The starting design was an 85-residue helical minibinder that laid its first two helices against the target, a DUF86 domain-containing protein from Hyphomicrobiales. All structures and binding effects described here came from computational prediction, not from laboratory measurement.

Target sequence: MADRTVFRLQDIVDSIDKIDTLLDGNRFDDLYRDDVQRAAFERFLEILSEASKHIPEDLKKEEPSVPWSQIRGIGNHLRHAYHRVDFEILWNTWENGELAELKSAVMRMLEKISS

Starting binder sequence: GDEEEERAKELRKKAMKAARPAIKRLLAATPGLSLVDQHNRKHVAMKAFRKRYDFEADEDGEIDTDADVERLLAEFMPELAAALQ

In silico complex, binder last:
Amino acid sequence: MADRTVFRLQDIVDSIDKIDTLLDGNRFDDLYRDDVQRAAFERFLEILSEASKHIPEDLKKEEPSVPWSQIRGIGNHLRHAYHRVDFEILWNTWENGELAELKSAVMRMLEKISS
Amino acid sequence: GDEEEERAKELRKKAMKAARPAIKRLLAATPGLSLVDQHNRKHVAMKAFRKRYDFEADEDGEIDTDADVERLLAEFMPELAAALQ
């Protein structure tokens, strides 16, 4: 039986890879003005945020450099906001390397589980 | 105009589509880098390439054709390789 934690970790990696491809190819202004691509970016963020909620706490404690509460907060805003989340904040989560650090942490977790 | 803007967007997308696998291959061939190290360095290198591309395209007007993209990447990759030594 596949471990549910492994599926959650893989969802995070996959979502970040899709975000990287999407944002590498688009300037901020071009993505901001494209409702479809912007929605795709927000959806990938929502997926990774939801998956991160289900990572066991003892794994998260080993990765204190990851802003876990900020990652969870992004998804909560996307699911519950009555008005648009500030796109610049979402973009900067990617641009400033916070998603890259999350992926690194998740890759280390996957290595631990497979050993 | 709008046609030139769309061509510039497409050229930029093509440049990133070419750069990403080239950077990935270089990092995978670099001794002593774990998979995590490769991922972190790929993010940094892609950011550096995007900034260099945008500077040359916006400020210098030097990126108009596929050949310009190939030249920029050919200049960028040795610099990245040297930085990894």

The binder's first helix met the target mainly with basic side chains. Its Lys9 formed a salt bridge with target Asp30, and its Arg20 another with target Asp24. Between them, binder Arg12 hydrogen-bonded to the backbone of target Asp24 and lay against target Arg27, despite their like charges.

On the binder's second helix, Val36, His39, Asn40 and His43 covered a target patch running from Gly97 to Met107. Farther along, binder Lys47 paired with target Glu95, and binder Arg50 bridged target Asp24 and Glu95. The binder's Asp54 and Asp58 both answered the positive charge of target Arg27.

The first variant changed binder Asp58 to Pro and was predicted to impair binding severely. The aspartate had formed a salt bridge with target Arg27, whereas the variant could not be placed reliably on the target. Proline removes the charge and lacks the backbone amide hydrogen that helices use, so either effect may have contributed.

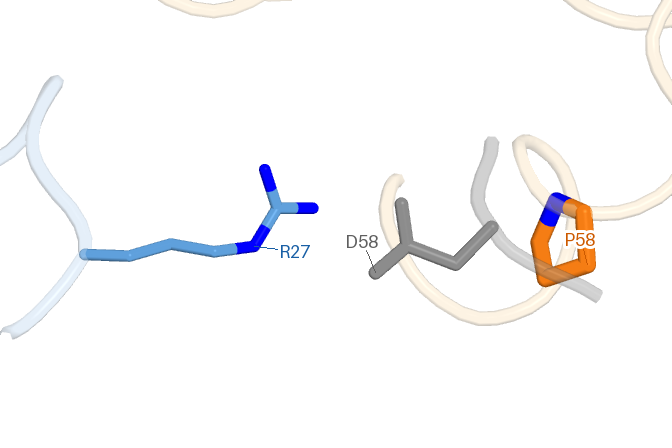
Binder Asp58 to Pro beside target Arg27, with the old side chain in gray, the new one in orange and the target residue in blue. In every panel, a dashed line is a polar contact in that particular model; the description keeps to bonds found in a majority of the models.

Changing binder Lys9 to Arg, Asn40 to Ala and Met46 to Ala together was computed to be highly unfavorable. No dependable binding geometry emerged. Arginine could in principle have kept the salt bridge to target Asp30, but the alanines removed an amide that hydrogen-bonded to target Ser104 and a long side chain resting on target Asp24. Their separate costs could not be distinguished.

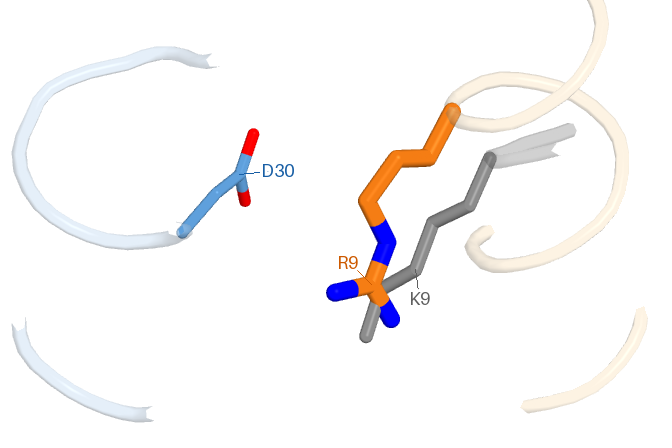
Binder Lys9 to Arg, shown with target Asp30.

Arg12 to Pro underperformed the starting design by a wide margin in silico. The arginine had touched target Arg27 and the backbone of target Asp24, and without it the binder's position became uncertain. Proline cannot reproduce that reach, and it may also have distorted the first helix.

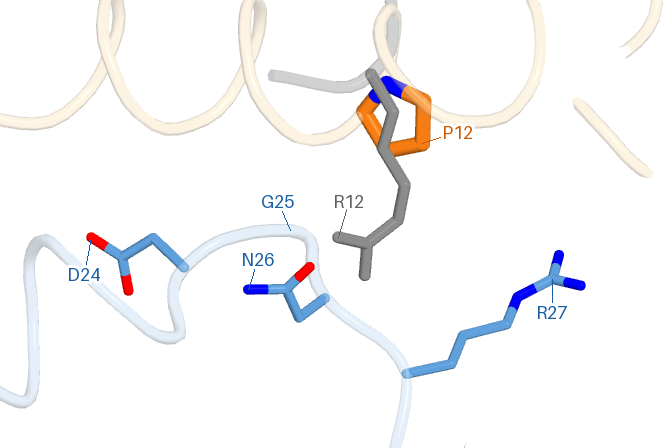
Binder Arg12 to Pro near target Asp24, Gly25, Asn26 and Arg27.

The next variant combined Lys51 to Thr with Asp58 to Pro and was predicted to be very damaging. Binder Lys51 had only grazed target Glu95, while Asp58 had paired with target Arg27. The complex was again poorly defined, which the proline had already been enough to cause.

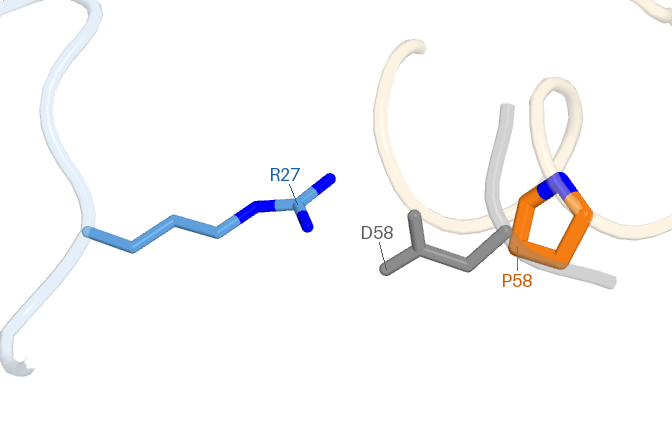
Binder Asp58 to Pro, drawn with target Arg27.

Met16 to Val, His39 to Gln and His43 to Phe, made together, were predicted to improve binding. Binder Val16 kept the methionine's contact with target Asp24. Gln39 traded a hydrogen bond to the backbone of target Ala100 for one to target Lys103, and still touched target Met107. Phe43 lay over target Gly97 and Ala100 as the histidine had, and a nonpolar ring may suit such small residues better. No single change could be credited, and the gain came even though binder Asp54 and Asp58 lost some contact with target Arg27. This variant became the working design.

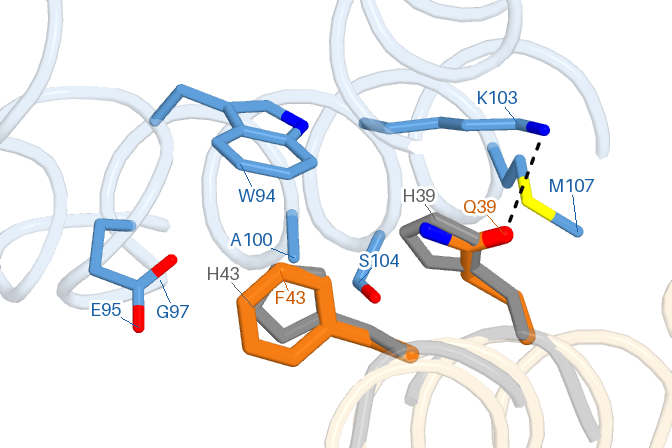
Binder His39 to Gln and His43 to Phe, with target residues including Gly97, Ala100, Lys103 and Met107.

Returning Gln39 to His while changing Glu75 to Arg was predicted to be tolerated, with no clear gain or loss. Histidine recovered its hydrogen bond to the backbone of target Ala100 and its contact with target Ser104, while position 75, on the binder's third helix, made no lasting target contact. This hinted that glutamine was not essential to the earlier gain. Neither change was kept.

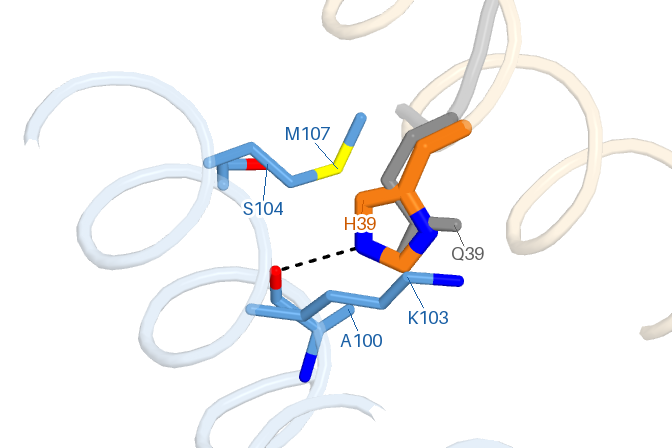
Binder Gln39 to His among target Ala100, Lys103, Ser104 and Met107.

A variant carrying Arg12 to His and Leu35 to Met greatly underperformed the working design in silico. It had no trustworthy placement on the target. Binder Leu35 had only brushed target Met107, whereas Arg12 had lain against target Arg27, making the arginine's loss the likelier cause, though this pair could not establish it.

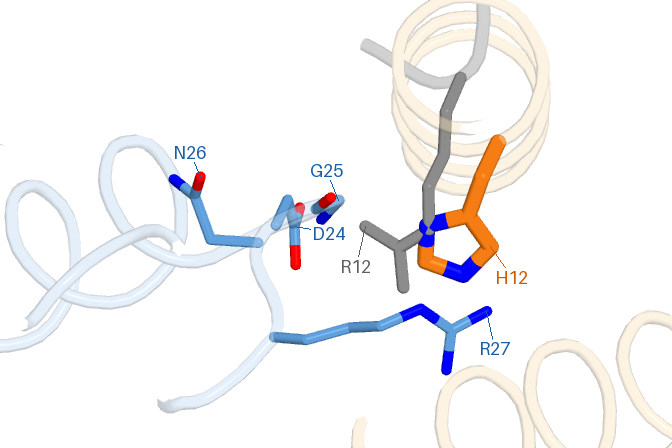
Binder Arg12 to His beside the target stretch from Asp24 to Arg27.

Asp64 to Lys was computed to be favorable and was carried forward. Neither side chain at this binder loop position made a stable contact with the target. Elsewhere, binder Arg20 gained contact with target Thr21, and binder Asp58 regained its salt bridge to target Arg27. The charge reversal may have suited the target's acidic surface or subtly shifted the binder, but no direct contact explained it.

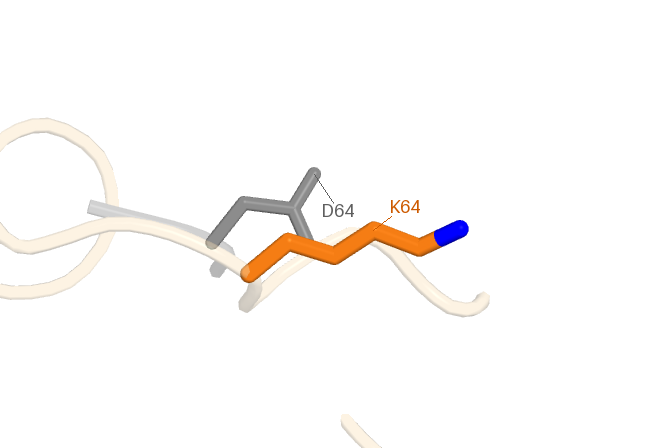
Binder Asp64 to Lys, with no target residue near enough to draw.

Changing binder Arg12 to Asp was predicted to be severely damaging. The arginine had hydrogen-bonded to the backbone of target Asp24, and the variant found no convincing fit. An acid might seem a natural partner for target Arg27, but aspartate is short, cannot donate that hydrogen bond and may have been repelled by nearby target acids.

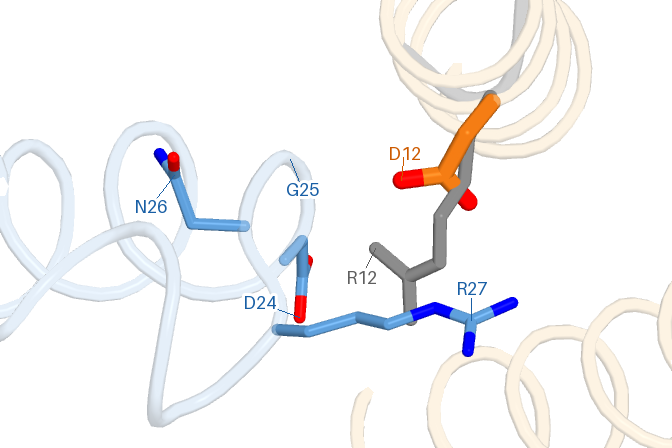
Binder Arg12 to Asp, overlaid on the earlier design's pose, with target Asp24, Gly25, Asn26 and Arg27.

Together, Arg12 to Tyr, Lys13 to His and Arg20 to Leu were computed to be strongly unfavorable. The binder's placement became unreliable. The original residues had engaged target Thr21, Asp24, Gly25 and Arg27, including the salt bridge from binder Arg20. Stripping this much positive charge from the first helix probably left it a poor match for the area around target Asp24.

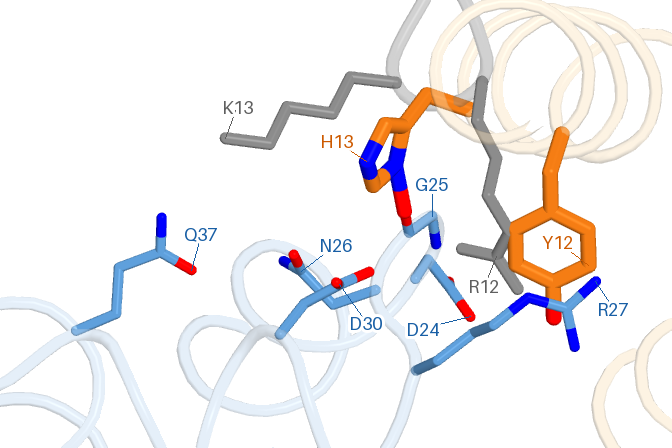
Binder Arg12 to Tyr and Lys13 to His, with target residues including Asp24, Gly25, Arg27 and Asp30.

With Pro21 to Ala and Arg25 to Lys, the next variant outperformed the working design in silico and replaced it. Neither binder position held a steady target contact before or after, although binder Gln39 gained a hydrogen bond to the backbone of target Ala100. Alanine favors helices far more than proline and may have steadied the first helix, but the two changes were not tested apart.

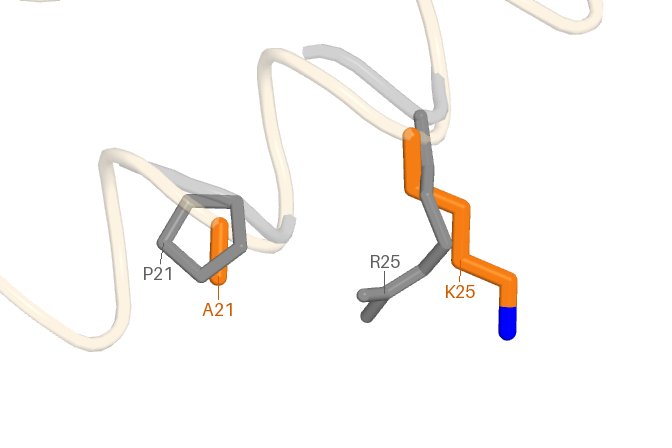
Binder Pro21 to Ala and Arg25 to Lys, with no target residue close enough to show.

Pairing binder Arg20 to Ala with Asp54 to Gln was predicted to impair binding sharply. Each change removed a charge used in a salt bridge, the former to target Asp24 and the latter to target Arg27. Losing an anchor on each of the two helices could explain why no well-defined complex emerged.

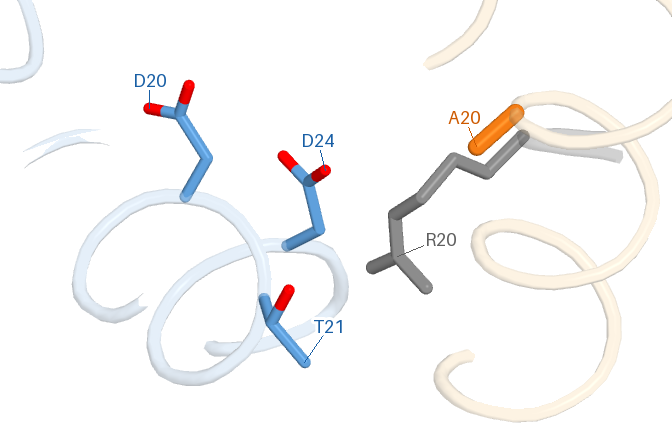
Binder Arg20 to Ala near target Asp20, Thr21 and Asp24.

Binder Arg12 to His, now on its own, was computed to be very unfavorable. Histidine still touched target Arg27, but its hydrogen bond went to the backbone of target Gly25 instead of Asp24. Elsewhere, binder Arg20 lost contact with target Thr21, binder Met46 with target Asp24, and binder Gln39 lost its hydrogen bond. The shorter side chain seemed to have shifted how the whole binder sat.

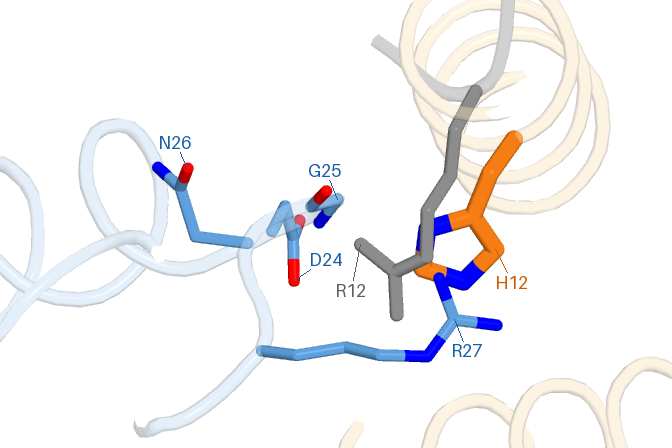
Binder Arg12 to His, shown with target Asp24, Gly25, Asn26 and Arg27.

Changing binder Gln39 to Asp was predicted to be tolerated, leaving binding about the same. Aspartate lost the hydrogen bond to the backbone of target Ala100 but formed a salt bridge with target Lys103, and binder Phe43 gained contact with target Trp94. The new acid also sat near target Asp17, so repulsion and the lost bond may have offset those gains. The working design kept its glutamine.

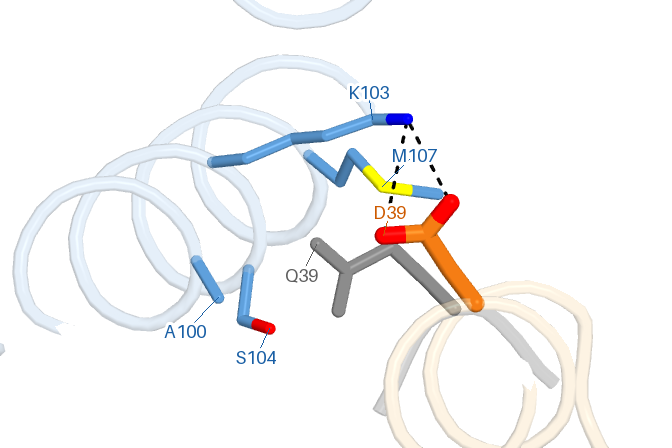
Binder Gln39 to Asp among target Ala100, Lys103, Ser104 and Met107.

The combination of binder Lys9 to Ala and Gln39 to Ile underperformed badly in silico. Alanine gave up the salt bridge to target Asp30. Isoleucine stayed against target Lys103 but lost the hydrogen bond to target Ala100 and the contact with target Met107. Binder Leu35 settled onto that methionine, apparently without making up for these losses. Either change could have been responsible.

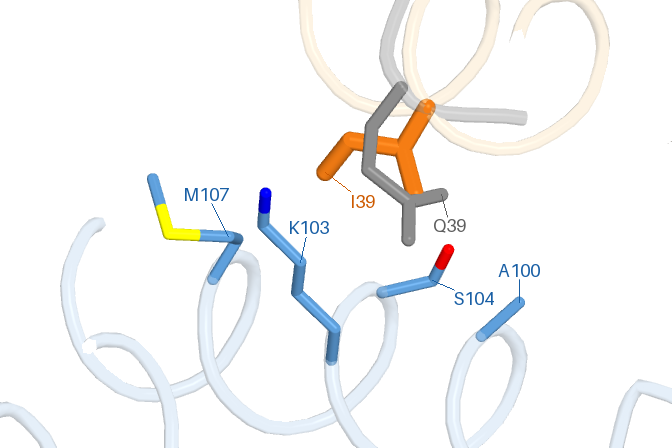
Binder Gln39 to Ile, drawn with target Ala100, Lys103, Ser104 and Met107.

Binder Lys9 to His with Arg20 to Thr was predicted to be highly damaging. Histidine still rested on target Asp30 but, being mostly uncharged, formed no salt bridge. The short threonine no longer held on to target Thr21 or Asp24. The loss of two charge pairs probably explained the result, though their shares were unknown.

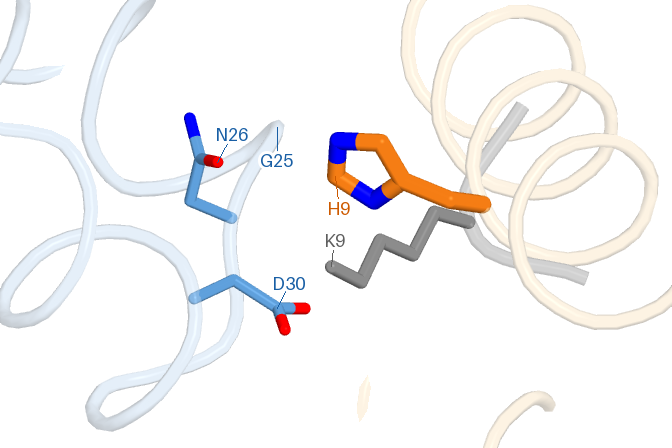
Binder Lys9 to His near target Gly25, Asn26 and Asp30.

Changing binder Met46 to Tyr was predicted to impair binding greatly. The flexible methionine had fitted against target Asp24, which the tyrosine only skimmed. Binder Arg20 also lost contact with target Thr21, binder Val36 with target Ser104, and binder Gln39 lost its hydrogen bond to target Ala100. The rigid, bulky ring may have nudged both helices out of position.

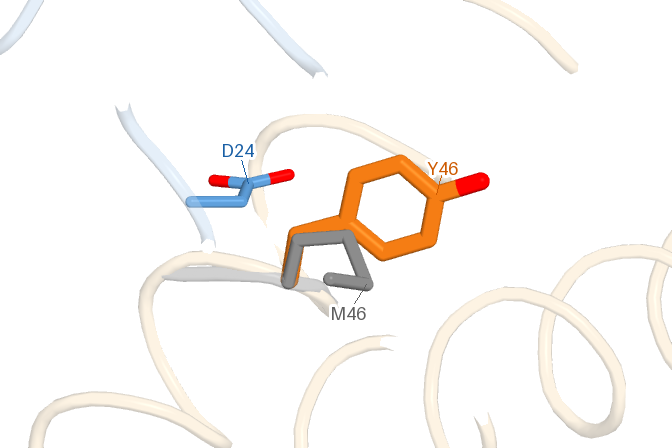
Binder Met46 to Tyr beside target Asp24.

The best design overall carried Met16 to Val, Pro21 to Ala, Arg25 to Lys, His39 to Gln, His43 to Phe and Asp64 to Lys. It far outperformed the starting design in silico, and its interface was predicted with confidence.

Final binder sequence: GDEEEERAKELRKKAVKAARAAIKKLLAATPGLSLVDQQNRKFVAMKAFRKRYDFEADEDGEIKTDADVERLLAEFMPELAAALQ

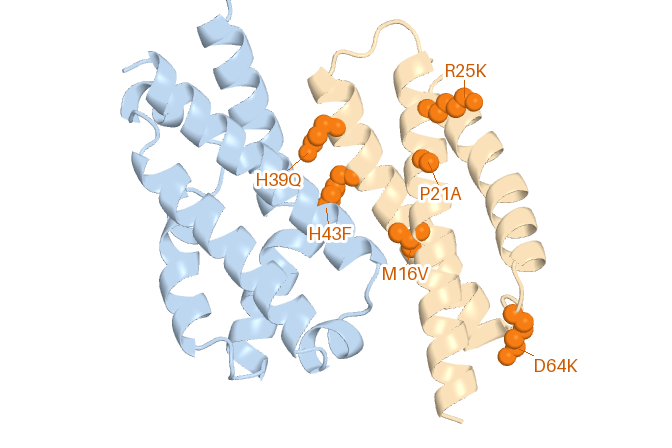
The final complex, with the target in pale blue, the binder in pale orange and the side chains that differ from the start as orange spheres.

For this target, the predictions favored a binder that matched the charges around target Asp24, Arg27, Asp30 and Glu95. That meant long basic side chains at binder positions 9 and 20, and above all arginine at 12, where every replacement fared far worse. Binder Asp54 and Asp58 supplied the acids for target Arg27, while binder Lys47 and Arg50, never varied, paired with target Glu95. Against target Asp24, valine served at binder position 16, and flexible methionine was preferred to tyrosine at 46. On the target patch from Gly97 to Met107, the favored binder used Val36, Asn40, Phe43 and a polar residue at 39, where glutamine, histidine and aspartate appeared comparable. Changes away from the interface also helped. The predictions argued against introducing proline into the contacting helices, placing a bulky ring at 46, or stripping the first helix of its target-facing positive charges.